Nanobody substitutions against a DUF1934 protein from Eubacteriales

The surface this nanobody covers runs from a helical patch, across several loops, to strands carrying histidines and a lysine. It belongs to a DUF1934 domain-containing protein from Eubacteriales, possibly just one domain of it.

Target sequence: MKHLSFKGKISEGSSKTNISHKFTVCDNAKRLVIGFSYYPKEVEAAHSLELIENGLEKYNIESDNPSQFLPINNLLTLSFDENGKYRGACHRHPNEQTIIISDEKSTPGIINKQMEAGEWDAVLNVHFAGCEVEYSIEIEEETL

Starting nanobody: EVQLVESGGGLVQAGGSLRLSCVASGIPLVLFINAWYRQPPGNERDWVATIEDDETEYADSVKGRFTVSRDNAKNTLYLQMNSLEPEDTATYYCWDYIHEIWGQGTLVTVSS

The two are predicted to dock like this:
Amino acid sequence: MKHLSFKGKISEGSSKTNISHKFTVCDNAKRLVIGFSYYPKEVEAAHSLELIENGLEKYNIESDNPSQFLPINNLLTLSFDENGKYRGACHRHPNEQTIIISDEKSTPGIINKQMEAGEWDAVLNVHFAGCEVEYSIEIEEETL
Amino acid sequence: EVQLVESGGGLVQAGGSLRLSCVASGIPLVLFINAWYRQPPGNERDWVATIEDDETEYADSVKGRFTVSRDNAKNTLYLQMNSLEPEDTATYYCWDYIHEIWGQGTLVTVSS
């Protein structure tokens, strides 16, 4: 049973970027089990307030209480390519997820399809990073 | 208090169009990432489209048919749905990722 681990850091300002993590899936793979996590989920309050206040000024919005919009959350998701073809995406808000890819009972957002051996890509979608974010992608290939 | 209220759903024939609205109160949508999700009958919610700073992203199943937009003056998020198919039948929700708040949803039914 093959196990792979990818870890990294995302800097503030990396919003709207994608980060590739290529790996190989063997001929007899039955499913993939992916543990995905990132931290922190919440941007620290003082910095969150700074981001909110900058946005209010940029758009000329007056607010007597900018802190009412706290907290600001980071948002990272995973999408997958199988041999260069889109296999699906898990646009979910939790910062700790288990994602299943298989022919029949994949996590919602993943395409149910017979597994193909070859080069796969676990693409980290950085929707918003308001601070430094650490992430982990743990991939377990199940065969039988 | 932050509230999101969707409207504009209804019954439409395949090939038709609808425009959904999500009016926000208590939150200026322009400051945050806004999204549309849908929940087909008997299924979980699926992502449809996201907008931030006029940059948009779409699920493959709706790309080219659906357009997300925002009217900052009205604090309203829109989803223009064209070339509707029966598979688009779902309750549609708007979402604010910062507060993790959903609206109550608006039902779209596409008949064949």
């Amino acid at each position: 049973m093959k196990h792979l681990s990818f870890k990294g850091k995302i800097s503030e300002g990396s919003s709207k970027t994608n980060i590739s993590h290529k790996f190989t899936v063997c001929d007899n793979a039955k499913r993939l089990v992916i543990g995905f996590s990132y931290y922190p989920k919440e941007v620290e309050a003082a910095h969150s307030l700074e981001l909110i206040e900058n946005g209010l000024e940029k758009y000329n919005i007056e607010s007597d209480n900018p802190s009412q919009f706290l907290p600001i959350n980071n948002l990272l998701t995973l999408s997958f390519d199988e041999n260069g073809k889109y296999r699906g995406a898990c646009h979910r808000h939790p910062n700790e997820q288990t994602i299943i890819i298989s022919d029949e009972k994949s996590t919602p957002g993943i395409i149910n399809k017979q597994m193909e051996a070859g080069e796969w890509d676990a693409v980290l979608n950085v929707h918003f990073a308001g601070c430094e974010v650490e992430y982990s992608i743990e991939i377990e290939e199940e065969t039988l | 208090e932050v509230q999101l209220v969707e409207s504009g759903g209804g019954l439409v024939q395949a090939g038709g169009s609808l425009r959904l609205s999500c009016v926000a109160s208590g939150i200026p949508l322009v400051l945050f990432i806004n999204a549309w999700y849908r929940q087909p009958p008997g299924n979980e919610r699926d992502w449809v489209a996201t907008i931030e700073d006029d940059e948009t992203e779409y699920a493959d199943s709706v790309k080219g048919r659906f357009t997300v937009s925002r009217d900052n003056a009205k604090n309203t998020l829109y989803l223009q749905m064209n070339s509707l198919e029966p598979e688009d039948t779902a309750t549609y929700y708007c979402w604010d990722y910062i507060h993790e708040i959903w609206g109550q949803g608006t039902l779209v039914t596409v008949s064949s």

Numbering is sequential along each chain, with no antibody scheme applied. All structures and binding changes here are computed from a prediction of each variant's interface, not measured. Each variant is built on and compared with the template, meaning the best design so far.

1. With His99 to Ala in CDR3, the interface is predicted to become stronger. The histidine lies against target Phe69 and hydrogen bonds to its backbone, while alanine only grazes target Asn73. However, binder Ile98 gains a backbone-to-backbone hydrogen bond with Asn73, and binder Glu100 now rests against that residue. Removing the ring may let the loop settle closer. This variant becomes the template.

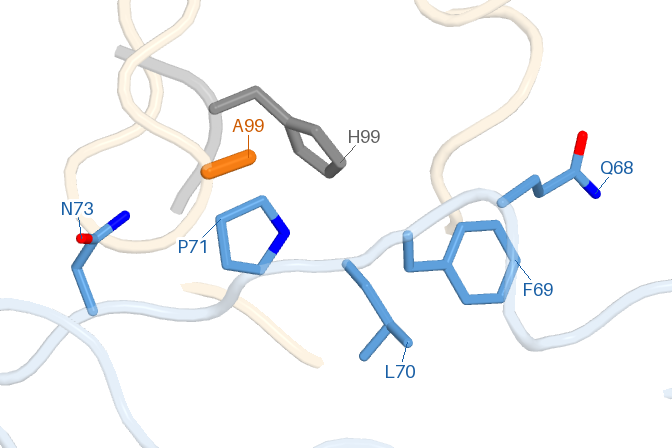
His99 to Ala near target Phe69 and Asn73, with the old side chain gray, the new one orange and target residues blue. The close-ups each come from a single predicted structure, whose polar contacts are dashed; the text counts only contacts that most of the models share.

2. For Ile33 to Met in CDR1, the computed effect on binding is unfavorable. Isoleucine sits against target His127, whereas the methionine variant cannot be placed reliably on the target. A compact, branched side chain may suit this spot better than a long, flexible one.

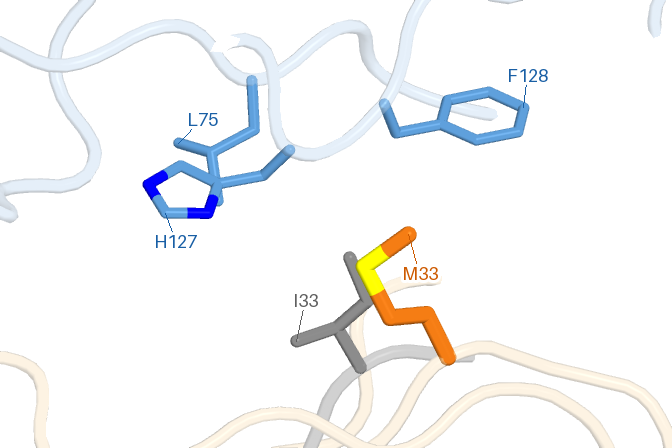
Ile33 to Met beside target Leu75, His127 and Phe128.

3. The model estimates that Gly26 to Tyr in CDR1 leaves binding essentially unchanged. Glycine just brushes target Gln68 and Phe69, and tyrosine leans on Gln68. There seems to be room for a ring, but the added contact earns nothing, so glycine stays.

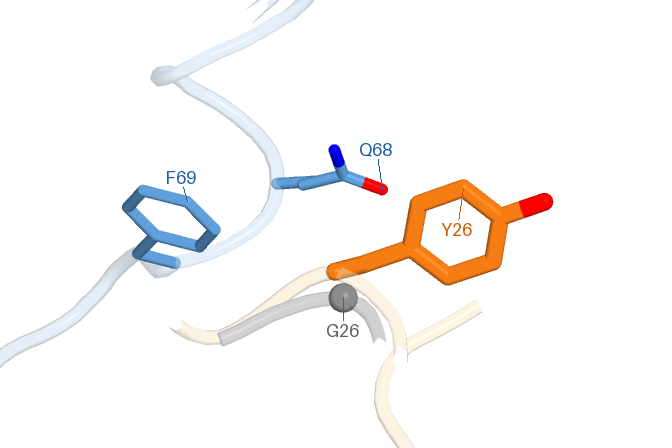
Gly26 to Tyr beside target Gln68 and Phe69.

4. With Trp95 to His in CDR3, the target is predicted to be engaged about as well as by the template. Tryptophan packs against target His93. Histidine keeps that contact and adds a hydrogen bond, while binder Tyr97 gains one to target His91. These polar gains may only offset the loss of the larger ring, and the template is unchanged.

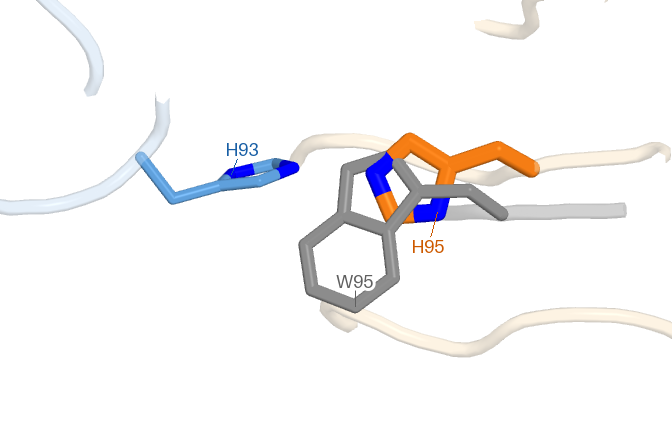
Trp95 to His beside target His93.

5. Next is Pro28 to Lys in CDR1, and predicted binding is greatly diminished by it. Proline nestles against target Ile61 and Phe69, but no dependable complex emerges with lysine. A flexible, charged side chain is probably a poor match for that hydrophobic patch.

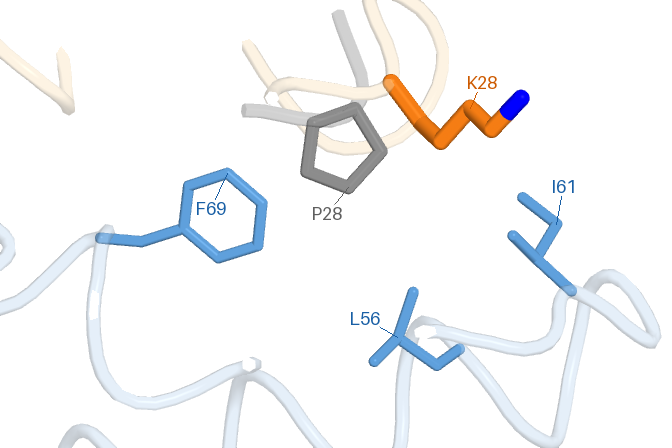
Pro28 to Lys among target Leu56, Ile61 and Phe69.

6. The effect of Glu52 to Ser in CDR2 on predicted binding is strongly negative. Glutamate lies along target Lys16, an acid beside a base, and the serine variant has no well-defined placement. Serine gives up both reach and charge, and either could matter.

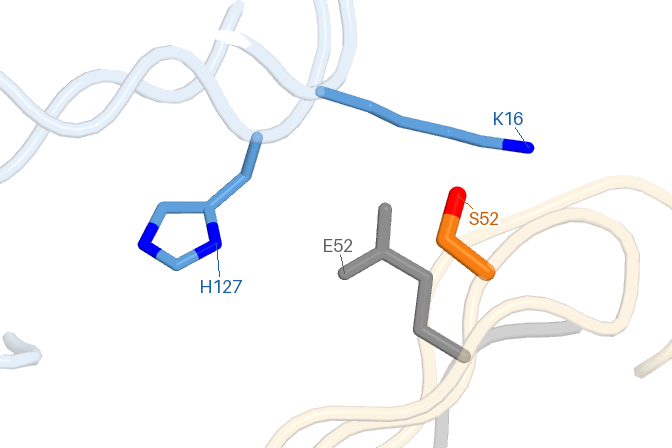
Glu52 to Ser near target Lys16 and His127.

7. Under Glu57 to Thr in CDR2, the modelled interface becomes weaker. The glutamate makes only glancing contact with target His91, yet with threonine the model cannot settle on a binding position. So small a contact does not explain the loss.

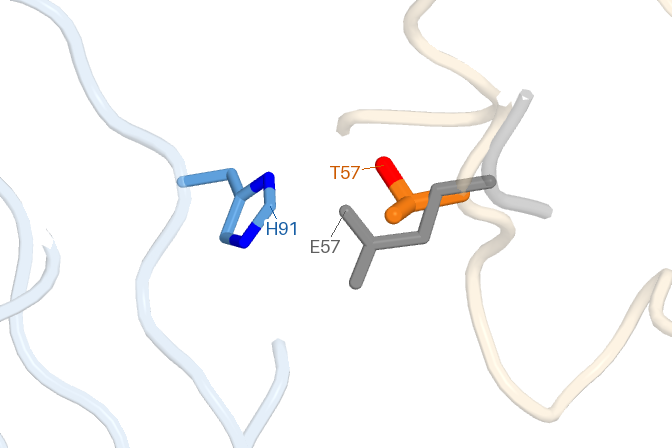
Glu57 to Thr near target His91.

8. Gly26 to Thr in CDR1 has an unfavorable predicted effect on binding. Glycine's light touch on target Gln68 and Phe69 gives way to an uncertain complex. Since tyrosine is tolerated here, size alone is an unlikely cause. Threonine's branching next to the backbone may strain the loop.

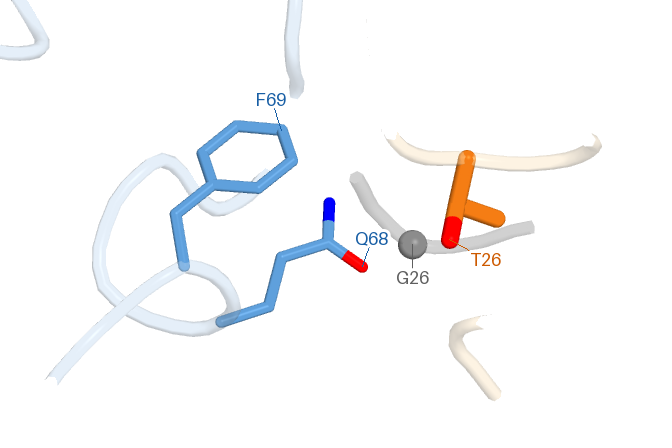
Gly26 to Thr beside target Gln68 and Phe69.

9. The model estimates that Trp95 to Asn in CDR3 boosts binding. Asparagine replaces ring packing on target His93 with a hydrogen bond. Binder Tyr37 and Glu100 now also contact His93, and binder Tyr97 hydrogen bonds to target His91. Histidine at 95 makes similar hydrogen bonds without a gain, so asparagine's advantage may be the room it leaves its neighbors. This variant is the new template.

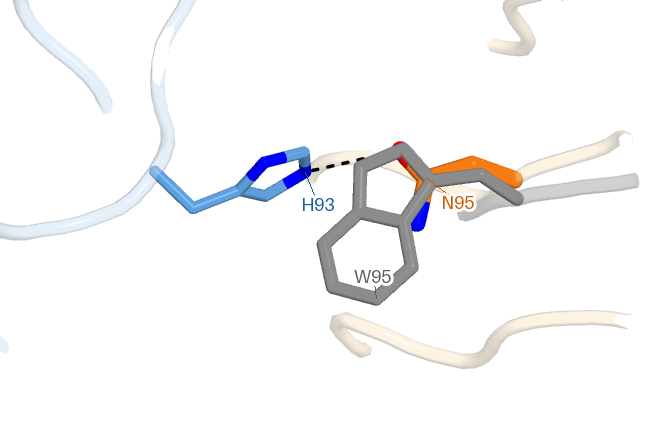
Trp95 to Asn beside target His93.

10. With Ile98 to Asp in CDR3, the target is predicted to be engaged far worse than by the template. Isoleucine packs against target Ile72 and Phe128 while its backbone bonds to target Asn73. Aspartate keeps only part of that hydrogen bonding and loses the packing, and binder Glu100 also leaves Asn73. The isoleucine likely anchors the loop on a nonpolar spot that suits a charge badly.

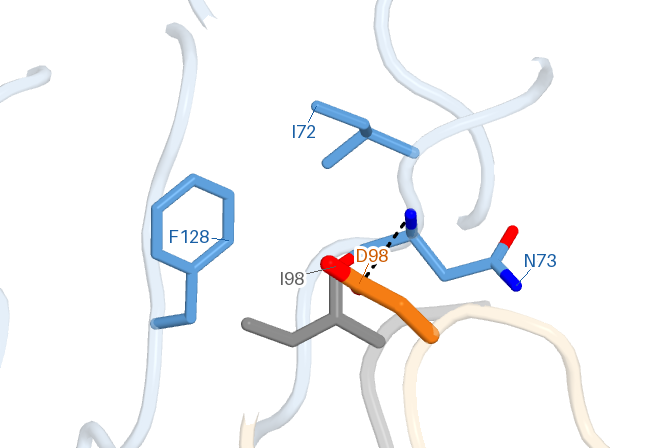
Ile98 to Asp among target Ile72, Asn73 and Phe128.

11. Consider Glu100 to Gln in CDR3, which leaves computed binding about the same. Glutamine keeps the contacts with target Asn73 and His93 but gives up the salt bridge to target Lys41. The template's salt bridge from binder Glu52 to target Lys16 also disappears. Neither pairing looks decisive in this variant, though with no gain the template keeps its glutamate.

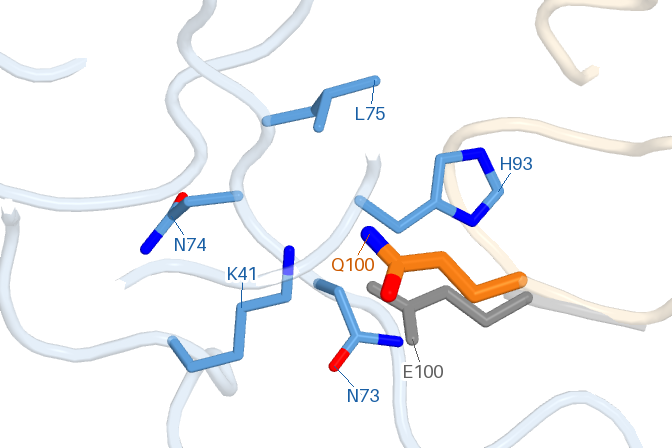
Glu100 to Gln near target Lys41, Asn73 and His93.

12. The modelled effect of Pro28 to Leu in CDR1 is strongly negative. Leucine touches the same target residues, Ile61 and Phe69, so hydrophobic contact alone appears insufficient. Despite some new contacts elsewhere, binder Ile27 leaves Phe69, binder Tyr37 leaves target His93, and the salt bridge from binder Glu52 to target Lys16 is lost. Proline may be holding the loop in shape, which would also fit the lysine result.

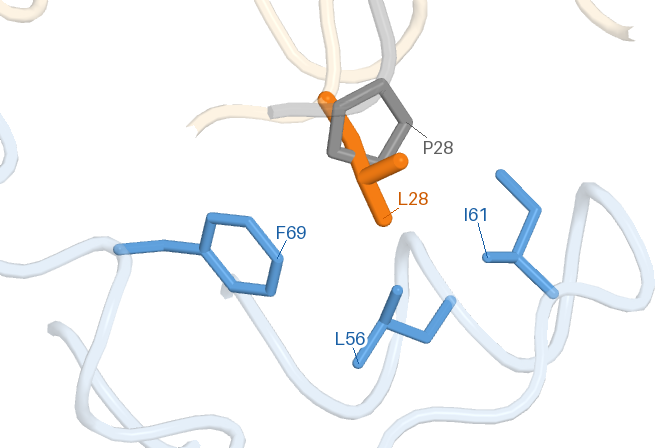
Pro28 to Leu among target Leu56, Ile61 and Phe69.

13. Under Leu31 to Trp in CDR1, the predicted interface becomes much weaker. Leucine fits against Gly55, Leu56 and Tyr59 on a target helix, while the tryptophan variant finds no convincing fit. The hollow at the target's glycine is plausibly too small for an indole.

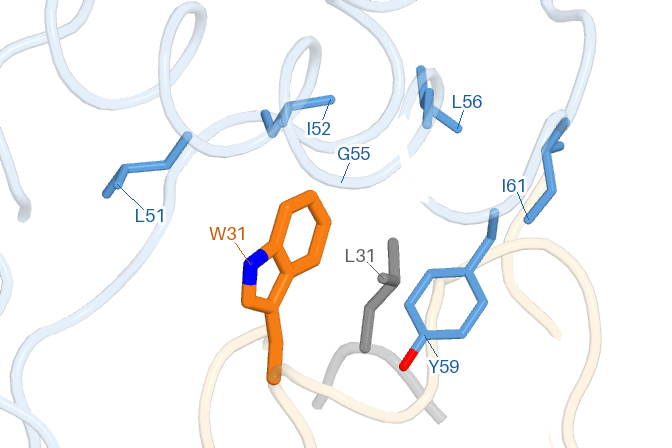
Leu31 to Trp beside target Gly55, Leu56 and Tyr59.

14. For Pro28 to Glu in CDR1, the predicted effect is heavily unfavorable. In place of proline's packing on target Ile61 and Phe69, there is no trustworthy bound arrangement. Positive, negative and nonpolar replacements all fare badly, which suggests that proline's rigid ring is what counts.

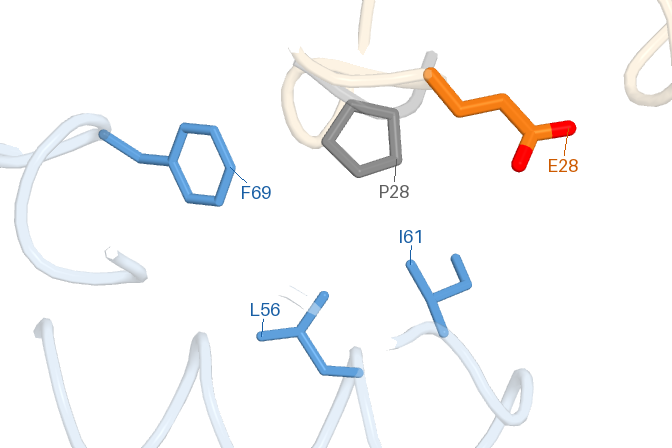
Pro28 to Glu, laid onto the earlier design's pose, among target Leu56, Ile61 and Phe69.

15. The model estimates that Leu31 to Tyr in CDR1 sharply diminishes binding. Leucine's seat on target Gly55, Leu56 and Tyr59 again gives way to an unresolved complex. Together with tryptophan, this points to a site that cannot take a large, flat ring.

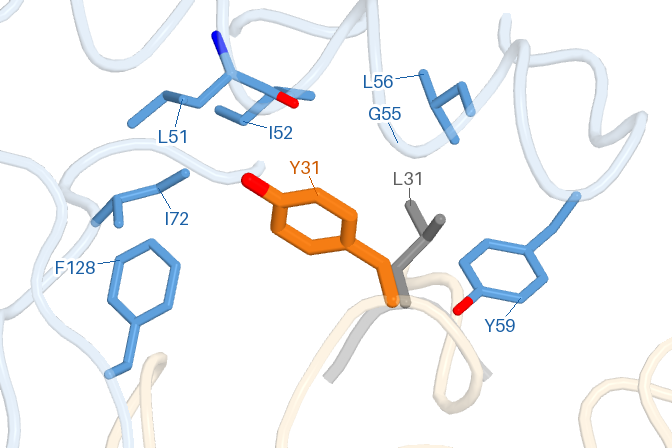
Leu31 to Tyr beside target Gly55, Leu56 and Tyr59.

16. With Tyr97 to Glu in CDR3, the target is predicted to be engaged far better than by the template. Tyrosine packs on target Leu75 and His93 and hydrogen bonds to target His91. Glutamate keeps the Leu75 contact, lies against His91 and hydrogen bonds to both histidines. Binder Tyr37 shifts its hydrogen bond from the His91 backbone to His93, and binder Val2 reaches target Phe69. A carboxylate likely suits the paired imidazoles, while the carbons behind it still cover the leucine. This substitution is kept.

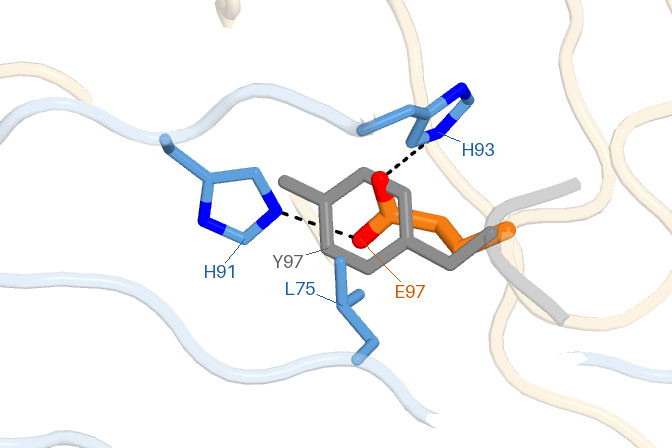
Tyr97 to Glu among target Leu75, His91 and His93.

The best design overall carries His99 to Ala, Trp95 to Asn and Tyr97 to Glu, all in CDR3. It is predicted to bind far better than the starting nanobody, with a confidently modelled interface.

Final nanobody: EVQLVESGGGLVQAGGSLRLSCVASGIPLVLFINAWYRQPPGNERDWVATIEDDETEYADSVKGRFTVSRDNAKNTLYLQMNSLEPEDTATYYCNDEIAEIWGQGTLVTVSS

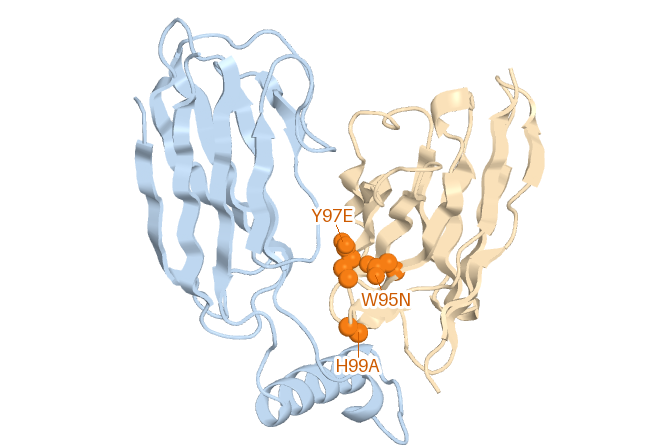
The whole final complex, with the target pale blue, the binder pale orange and the side chains changed from the start as orange spheres.

Against the target's nonpolar surface, the predictions favor compact, closely fitted binder side chains: Pro28 on Ile61 and Phe69, Leu31 on the helix at Gly55, and Ile98 on Ile72 and Phe128. Binder Ile33, next to target His127, is preferred over methionine. Around target His91 and His93, they favor polar partners over large aromatics at binder positions 95 and 97, namely asparagine and glutamate. Alanine at 99 seems to help the CDR3 backbone pair with target Asn73, and binder Glu52 is worth keeping opposite target Lys16.

The predictions disfavor replacing the binder's Pro28, large rings at 31, aspartate at 98, serine at 52, and threonine at 26 or 57. Tyrosine at 26 and glutamine at 100 are tolerated but bring no expected gain.